The target is ribosomal RNA large subunit methyltransferase H from a candidate-phyla bacterium, possibly just one domain of it. The site is a largely helical surface that mixes aromatic, aliphatic and charged side chains, with loops along its edge. The binder is a 63-residue helical minibinder. All structures and binding outcomes here come from computer prediction, not from bench measurements.

Target sequence: MSIITIKAVGKLTEDWQKQAIFKYEKFLRPHFSLNTIELPDGHKGTAKPDISKTKSVEADALLKGILQDTLVVALNASGKQYDSHAFASQLTEWSNRSRNIVFLIGGSWGLDEKIFSRANAVLSLGKLTLPHALARIVLLEQLYRAETIIRGGTYHK

Starting binder: MTEEEELRLNARRVARIIRILEDNGGSKAGIEAAERYMAENDSSEFFRRLLEEVRRTIERRQS

Backbone model:
């Protein structure tokens, strides 16, 4: 299985978020090479943020250091939704195409167009735009469920 | 309850809350329905904060 990196704009500010994410990462690490990179909000410290500039700054940070051959998956409500078996199959296909898979989670204003121009795929976790911490939790849960399907486990009920 | 069992329970609750909100288009009625679901499950501060965070995100994106 490929190296999976989650790059997310925003910090975990609440203990419940940290605890949930810590538990999923603990269960995933024996099965996935998983890295998480948190990036600051692009408008932090600004009294009246320019939304377009904020999104652009955040996109530059999200894309920084991503190699040309990395498979980039952008998280956005407009993307493709998968049931659990379809996602497990898709994750396997992505792993066959690249050693490195990066999931990108935008900040409060969503992802800039340059993210979609780079992305190899756009993934939707549902019809509603989720807060970044919840998006991370849901993504991790979907990854864990996909892993259990791939290895024939029973978690996915 | 084991750590893994607790994780499964919390994941099911999160998924159900998201489904309730999606079925109601993120409306006030949907938030109230999610609150009722959580009241039946002896909800904690965890789920109150989760709903507040979702509400804020929906309002920001829709305004």
């Amino acid at each position: 299985m490929s190296i999976i990196t989650i790059k997310a704009v925003g910090k975990l500010t609440e203990d419940w978020q940290k605890q949930a994410i810590f538990k999923y990462e603990k269960f995933l690490r024996p099965h996935f090479s998983l890295n998480t990179i948190e990036l600051p909000d692009g408008h932090k410290g600004t009294a009246k943020p320019d939304i377009s500039k904020t999104k652009s700054v955040e996109a530059d940070a999200l894309l920084k250091g991503i190699l040309q051959d990395t498979l980039v998956v952008a998280l956005n409500a407009s993307g493709k939704q998968y049931d659990s078996h379809a996602f497990a199959s898709q994750l396997t296909e992505w792993s066959n195409r690249s050693r490195n898979i990066v999931f990108l989670i935008g900040g409060s204003w969503g992802l800039d167009e340059k993210i979609f121009s780079r992305a190899n795929a756009v993934l939707s976790l549902g019809k509603l735009t989720l807060p970044h911490a919840l998006a991370r939790i849901v993504l991790l849960e979907q990854l864990y469920r996909a892993e259990t399907i791939i290895r024939g486990g029973t978690y996915h009920k | 309850m084991t750590e893994e069992e607790e994780l499964r329970l919390n994941a099911r609750r999160v998924a159900r809350i998201i489904r309730i909100l999606e079925d109601n288009g993120g409306s006030k009625a949907g938030i109230e329905a999610a609150e009722r679901y959580m009241a039946e499950n002896d909800s904690s501060e965890f789920f109150r904060r989760l709903l507040e965070e979702v509400r804020r995100t929906i309002e920001r994106r829709q305004s």

Each mutant is built on the baseline, meaning the best design so far, and is compared with it.

## Mutant 1: positions 6, 50 and 54

The binder gets arginine in place of Glu6 in helix 1, plus valine in place of Leu50 and alanine in place of Val54 in helix 3. The starting design has no reliable placement on the target, so the old residues have no known partners. The mutant ranks worse. It also lacks a reliable placement, leaving no contacts to explain why.

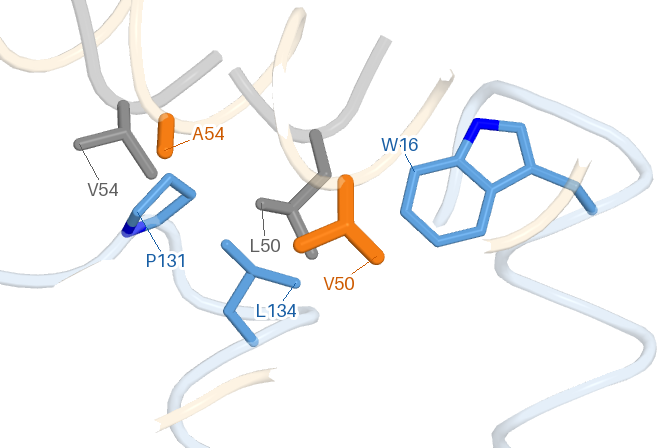
Valine in place of Leu50 and alanine in place of Val54, with target Trp16, Pro131 and Leu134; old side chains are gray, new ones orange and target residues blue. In every panel, a dashed line is a polar contact in that particular model; the description keeps to bonds found in a majority of the models.

## Mutant 2: position 46

Valine goes in place of Phe46 in helix 3, whose contacts are likewise undefined. This swap is predicted to be harmful. The binding mode stays uncertain, so lost aromatic surface is only a guess at the cause.

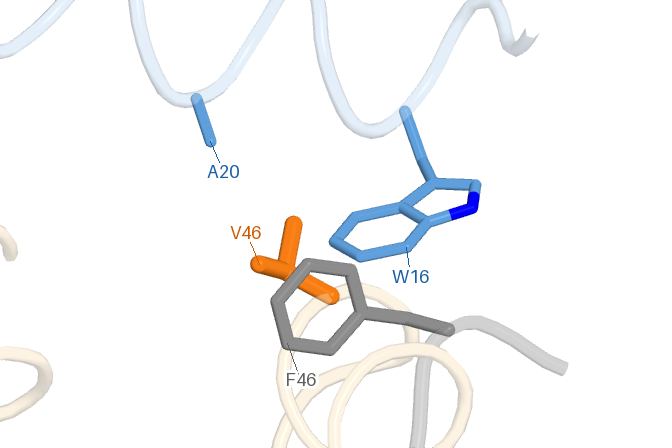
Valine in place of Phe46, with target Trp16 and Ala20.

## Mutant 3: positions 3, 46 and 50

This one has tyrosine in place of Glu3 in helix 1, isoleucine in place of Phe46 and tryptophan in place of Leu50, none of which has established contacts. It scores below the baseline. No dependable complex emerges, and the three effects cannot be separated.

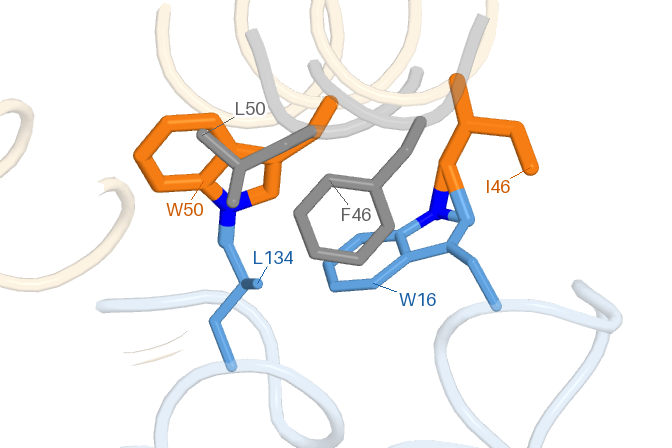
Tryptophan in place of Leu50 and isoleucine in place of Phe46, with target Trp16 and Leu134.

## Mutant 4: positions 3, 14 and 50

The swaps are leucine in place of Glu3, asparagine in place of Val14 in helix 1, and isoleucine in place of Leu50, again with no known partners. Predicted affinity is lower. The model cannot place this binder either, so the cause stays open.

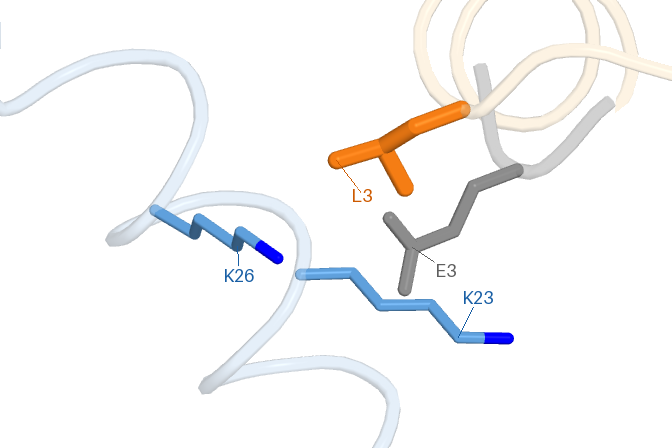
Leucine in place of Glu3, with target Lys23 and Lys26.

## Mutant 5: position 7

Tyrosine goes in place of Leu7, a helix 1 residue with no assigned contacts. The result ranks worse. The larger, more polar side chain yields no settled binding mode to interpret.

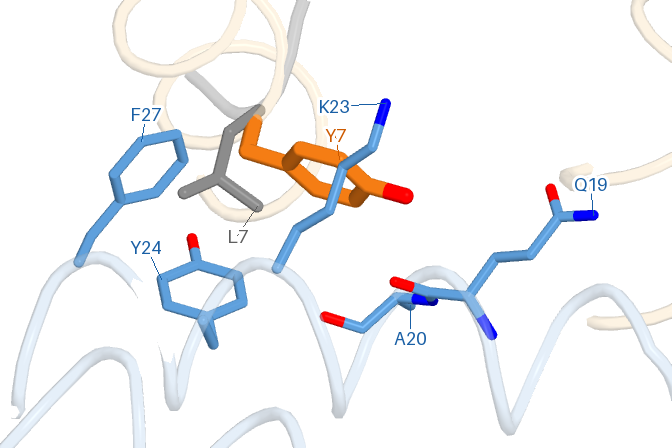
Tyrosine in place of Leu7, with target Gln19, Ala20, Lys23, Tyr24 and Phe27.

## Mutant 6: positions 8 and 50

Here we have glutamate in place of Arg8 in helix 1 and phenylalanine in place of Leu50, both without defined contacts beforehand. The pair scores above the baseline and is carried forward.

The binder now has a credible position. Its Phe50 packs against target Trp16, Leu134 and Val138, while its Glu8 just grazes target Tyr144. A flat ring plausibly suits that hydrophobic patch, but the charge reversal could matter too, and neither swap is tested alone.

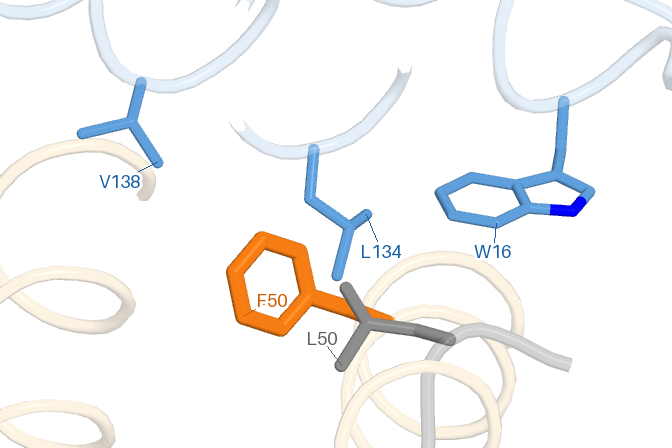
Phenylalanine in place of Leu50, with target Trp16, Leu134 and Val138.

## Mutant 7: position 22

Aspartate goes in place of Glu22 in helix 1. The glutamate lies against target Gly126 and Lys127 and hydrogen bonds to the Lys127 backbone. Predicted affinity is much higher, and this becomes the baseline.

Asp22 keeps those contacts and adds a hydrogen bond to target Gln81, although binder Leu21 loses its packing on target Leu128. The shorter, less flexible side chain probably holds its carboxylate at a better distance for this loop.

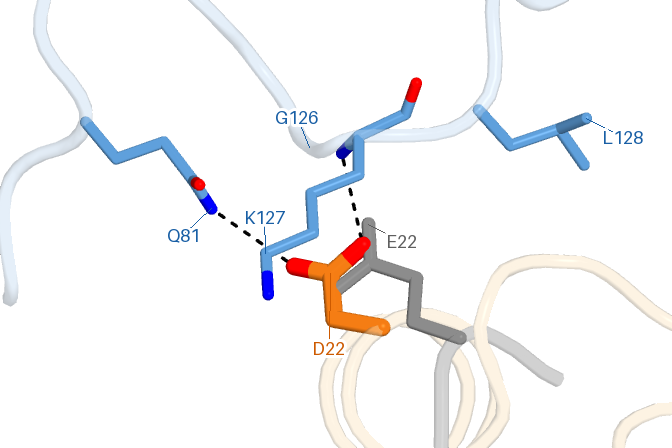
Aspartate in place of Glu22, with target Gln81, Gly126, Lys127 and Leu128.

## Mutant 8: position 22

Tryptophan goes in place of Asp22, which contacts target Gln81, Gly126 and Lys127. The swap is predicted to be highly damaging, and the binder loses its defined position. A bulky indole likely fits poorly against the loop, and it cannot accept hydrogen bonds as a carboxylate does.

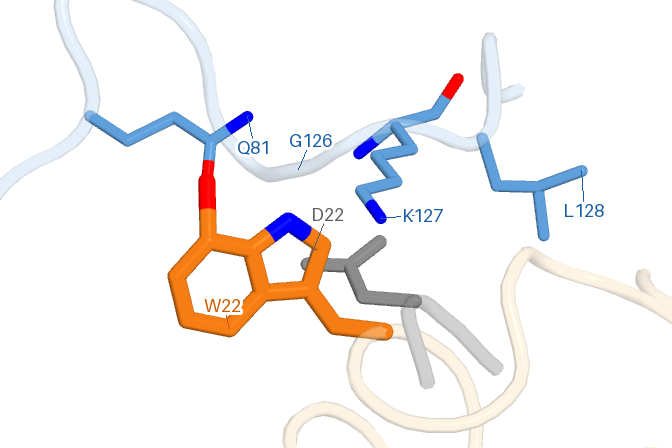
Tryptophan in place of Asp22, with target Gln81, Gly126, Lys127 and Leu128.

## Mutant 9: positions 11, 46 and 49

This mutant has glutamine in place of Ala11 in helix 1, with isoleucine in place of Phe46 and valine in place of Arg49 in helix 3. Ala11 packs against target Glu141 and Arg145, and its backbone hydrogen bonds to Tyr24. Phe46 touches target Trp16, Ala20 and Ile137, and Arg49 also rests on Trp16.

It ranks far worse, with no trustworthy complex. Crowding at position 11 or thinner cover over Trp16 could each be responsible.

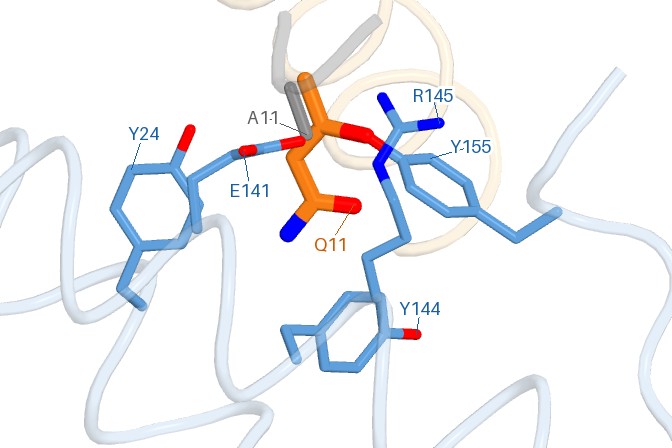
Glutamine in place of Ala11, with target Tyr24, Glu141, Tyr144, Arg145 and Tyr155.

## Mutant 10: positions 6, 7 and 46

The swaps are arginine in place of Glu6, alanine in place of Leu7 and histidine in place of Phe46. Glu6 forms a salt bridge with target Lys23. Leu7 nestles among target Lys23, Tyr24, Phe27 and Tyr144, with a backbone hydrogen bond to Tyr24, while Phe46 covers Trp16, Ala20 and Ile137.

The mutant scores far below the baseline and cannot be placed reliably. Charge repulsion, a vacated aromatic niche and a more polar ring are all plausible causes.

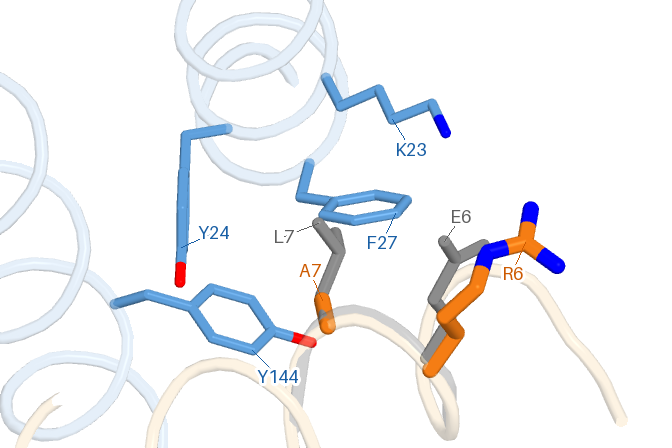
Alanine in place of Leu7 and arginine in place of Glu6, with target Lys23, Tyr24, Phe27 and Tyr144.

## Mutant 11: position 4

Leucine goes in place of Glu4 in helix 1. The glutamate touches target Phe27, forms a salt bridge with Arg151 and hydrogen bonds through its backbone to Tyr144. Predicted affinity is lower.

Leu4 packs against Phe27 and Tyr144 but makes neither polar contact. Binder Glu8 gains a hydrogen bond to target Tyr144, while binder Leu7 loses its bond to Tyr24. The added packing apparently does not cover the polar losses.

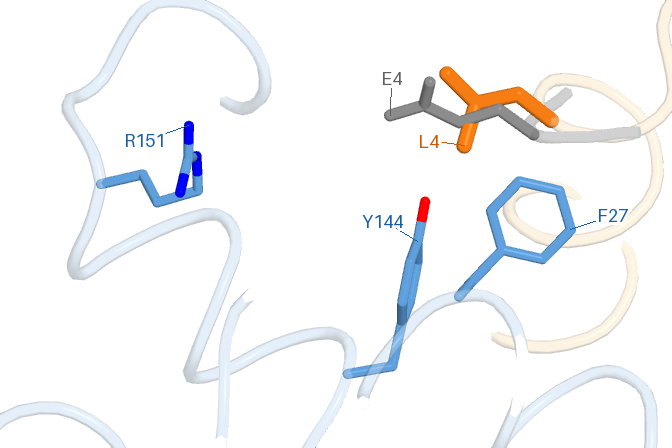
Leucine in place of Glu4, with target Phe27, Tyr144 and Arg151.

## Mutant 12: position 49

Lysine goes in place of Arg49, which rests on target Trp16. The swap is predicted to be harmless, with no real gain, so the baseline stays. Lys49 makes the same contact, suggesting that either long, positive side chain can lie along the ring.

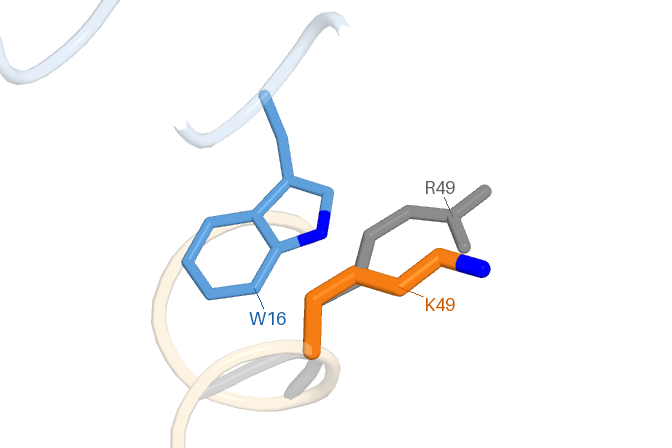
Lysine in place of Arg49, with target Trp16.

## Mutant 13: position 10

Glutamine goes in place of Asn10, a helix 1 residue that only brushes target Tyr24 and Glu141. This ranks better and is kept. Gln10 hydrogen bonds to Glu141, probably because the extra methylene brings its amide within reach.

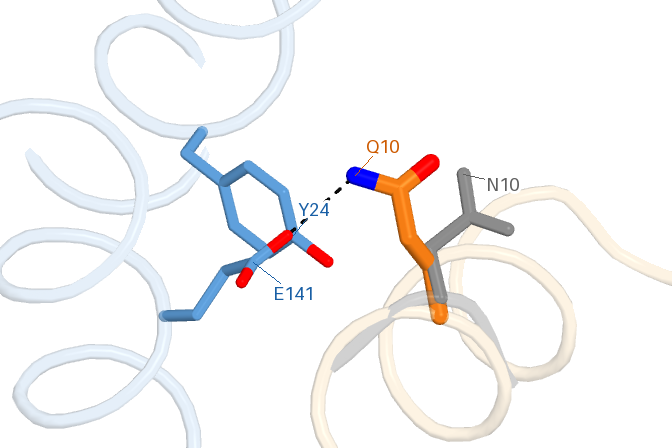
Glutamine in place of Asn10, with target Tyr24 and Glu141.

## Mutant 14: positions 11, 49 and 53

The binder gets serine in place of Ala11, lysine in place of Arg49 and serine in place of Glu53 in helix 3. Ala11 sits against target Tyr24, Glu141 and Arg145, with a backbone hydrogen bond to Tyr24. Arg49 lies on target Trp16, and Glu53 touches target Leu134 close to the like-charged Glu14. The combination is predicted to be advantageous and becomes the baseline.

Ser11 hydrogen bonds to Tyr24 and packs against Tyr24 and Tyr144. Lys49 stays on Trp16, and Ser53 keeps Leu134 without the charge conflict. Elsewhere, binder Glu3 and Glu6 pick up salt bridges to target Lys26 and Lys23 respectively, and binder Glu8 bonds to Tyr144. Binder Glu4 loses its Phe27 and Tyr144 contacts, and Leu7 its backbone bond to Tyr24.

Since lysine alone was neutral, the serines are the likelier source of the gain, though their shares are unknown.

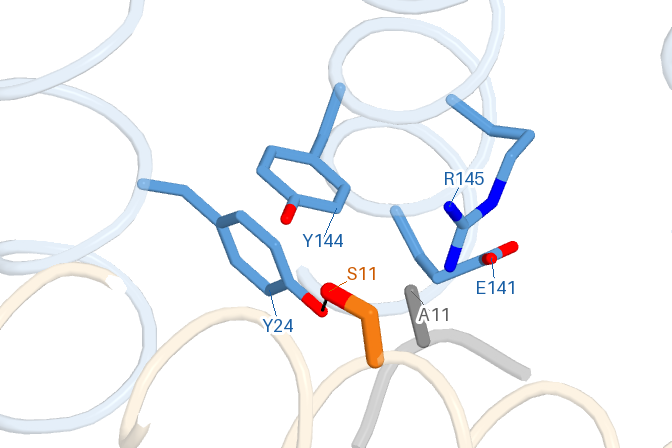
Serine in place of Ala11, with target Tyr24, Glu141, Tyr144 and Arg145.

## Mutant 15: position 56

Tyrosine goes in place of Arg56 in helix 3, which forms a salt bridge with target Glu14. The mutant scores about level with the baseline and is not kept. Tyr56 makes no consistent target contact, so that bridge seems to contribute little.

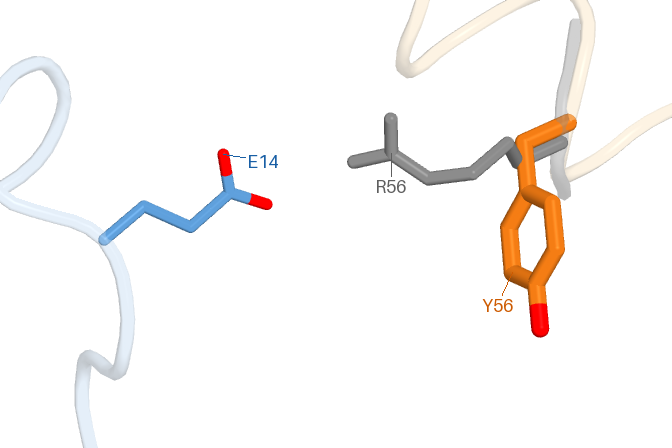
Tyrosine in place of Arg56, with target Glu14.

## Mutant 16: position 6

Leucine goes in place of Glu6, the salt-bridge partner of target Lys23. Predicted affinity is much lower.

Leu6 finds no lasting partner. Binder Leu7 also loses target Lys23, and binder Gln10 loses its packing and hydrogen bond with target Ala20. New contacts from binder Glu4, Ser11 and Phe46 to target Phe27, Glu141 and Ile137 respectively do not compensate. The acid probably helps hold helix 1 in position.

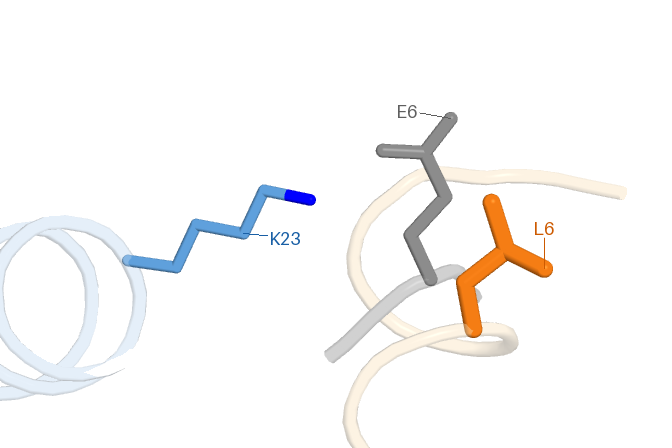
Leucine in place of Glu6, with target Lys23.

## The best design and what the target wants

Mutant 14 is the best overall, ranking far better than the start, with a confidently predicted interface. Its changes from the start are Glu8, Gln10, Ser11, Asp22, Lys49, Phe50 and Ser53.

Final binder: MTEEEELELQSRRVARIIRILDDNGGSKAGIEAAERYMAENDSSEFFRKFLESVRRTIERRQS

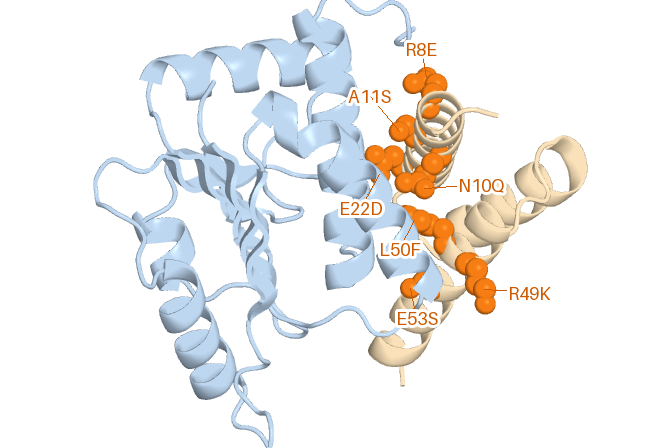
The whole final complex, with the target pale blue, the binder pale orange and side chains that differ from the start as orange spheres.

On helix 1, the predictions favor acids at binder positions 3, 6 and 8, facing target Lys26, Lys23 and Arg145, with the clearest evidence at 6. They favor leucine at 7 among the aromatics and a small residue at 11. Glutamine suits position 10, although in the final model it bonds to the target's Ala20 backbone instead of Glu141. Binder Val14 and Ile18 cover target Val138, and aspartate at 22, the largest single-swap gain, engages target Gln81 and Lys127.

On helix 3, they favor phenylalanines at 46 and 50 around target Trp16, arginine or lysine at 49, and perhaps a small neutral residue at 53. Position 56 looks permissive. Binder Thr57, Ile58 and Arg61 meet target Pro131, Leu128 and Thr129, but are untested.

The predictions argue against leucine replacing the acids at 4 or 6, and against tryptophan at 22. Every mutant that removes Leu7 or Phe46 also ranks worse, though most carry other swaps too.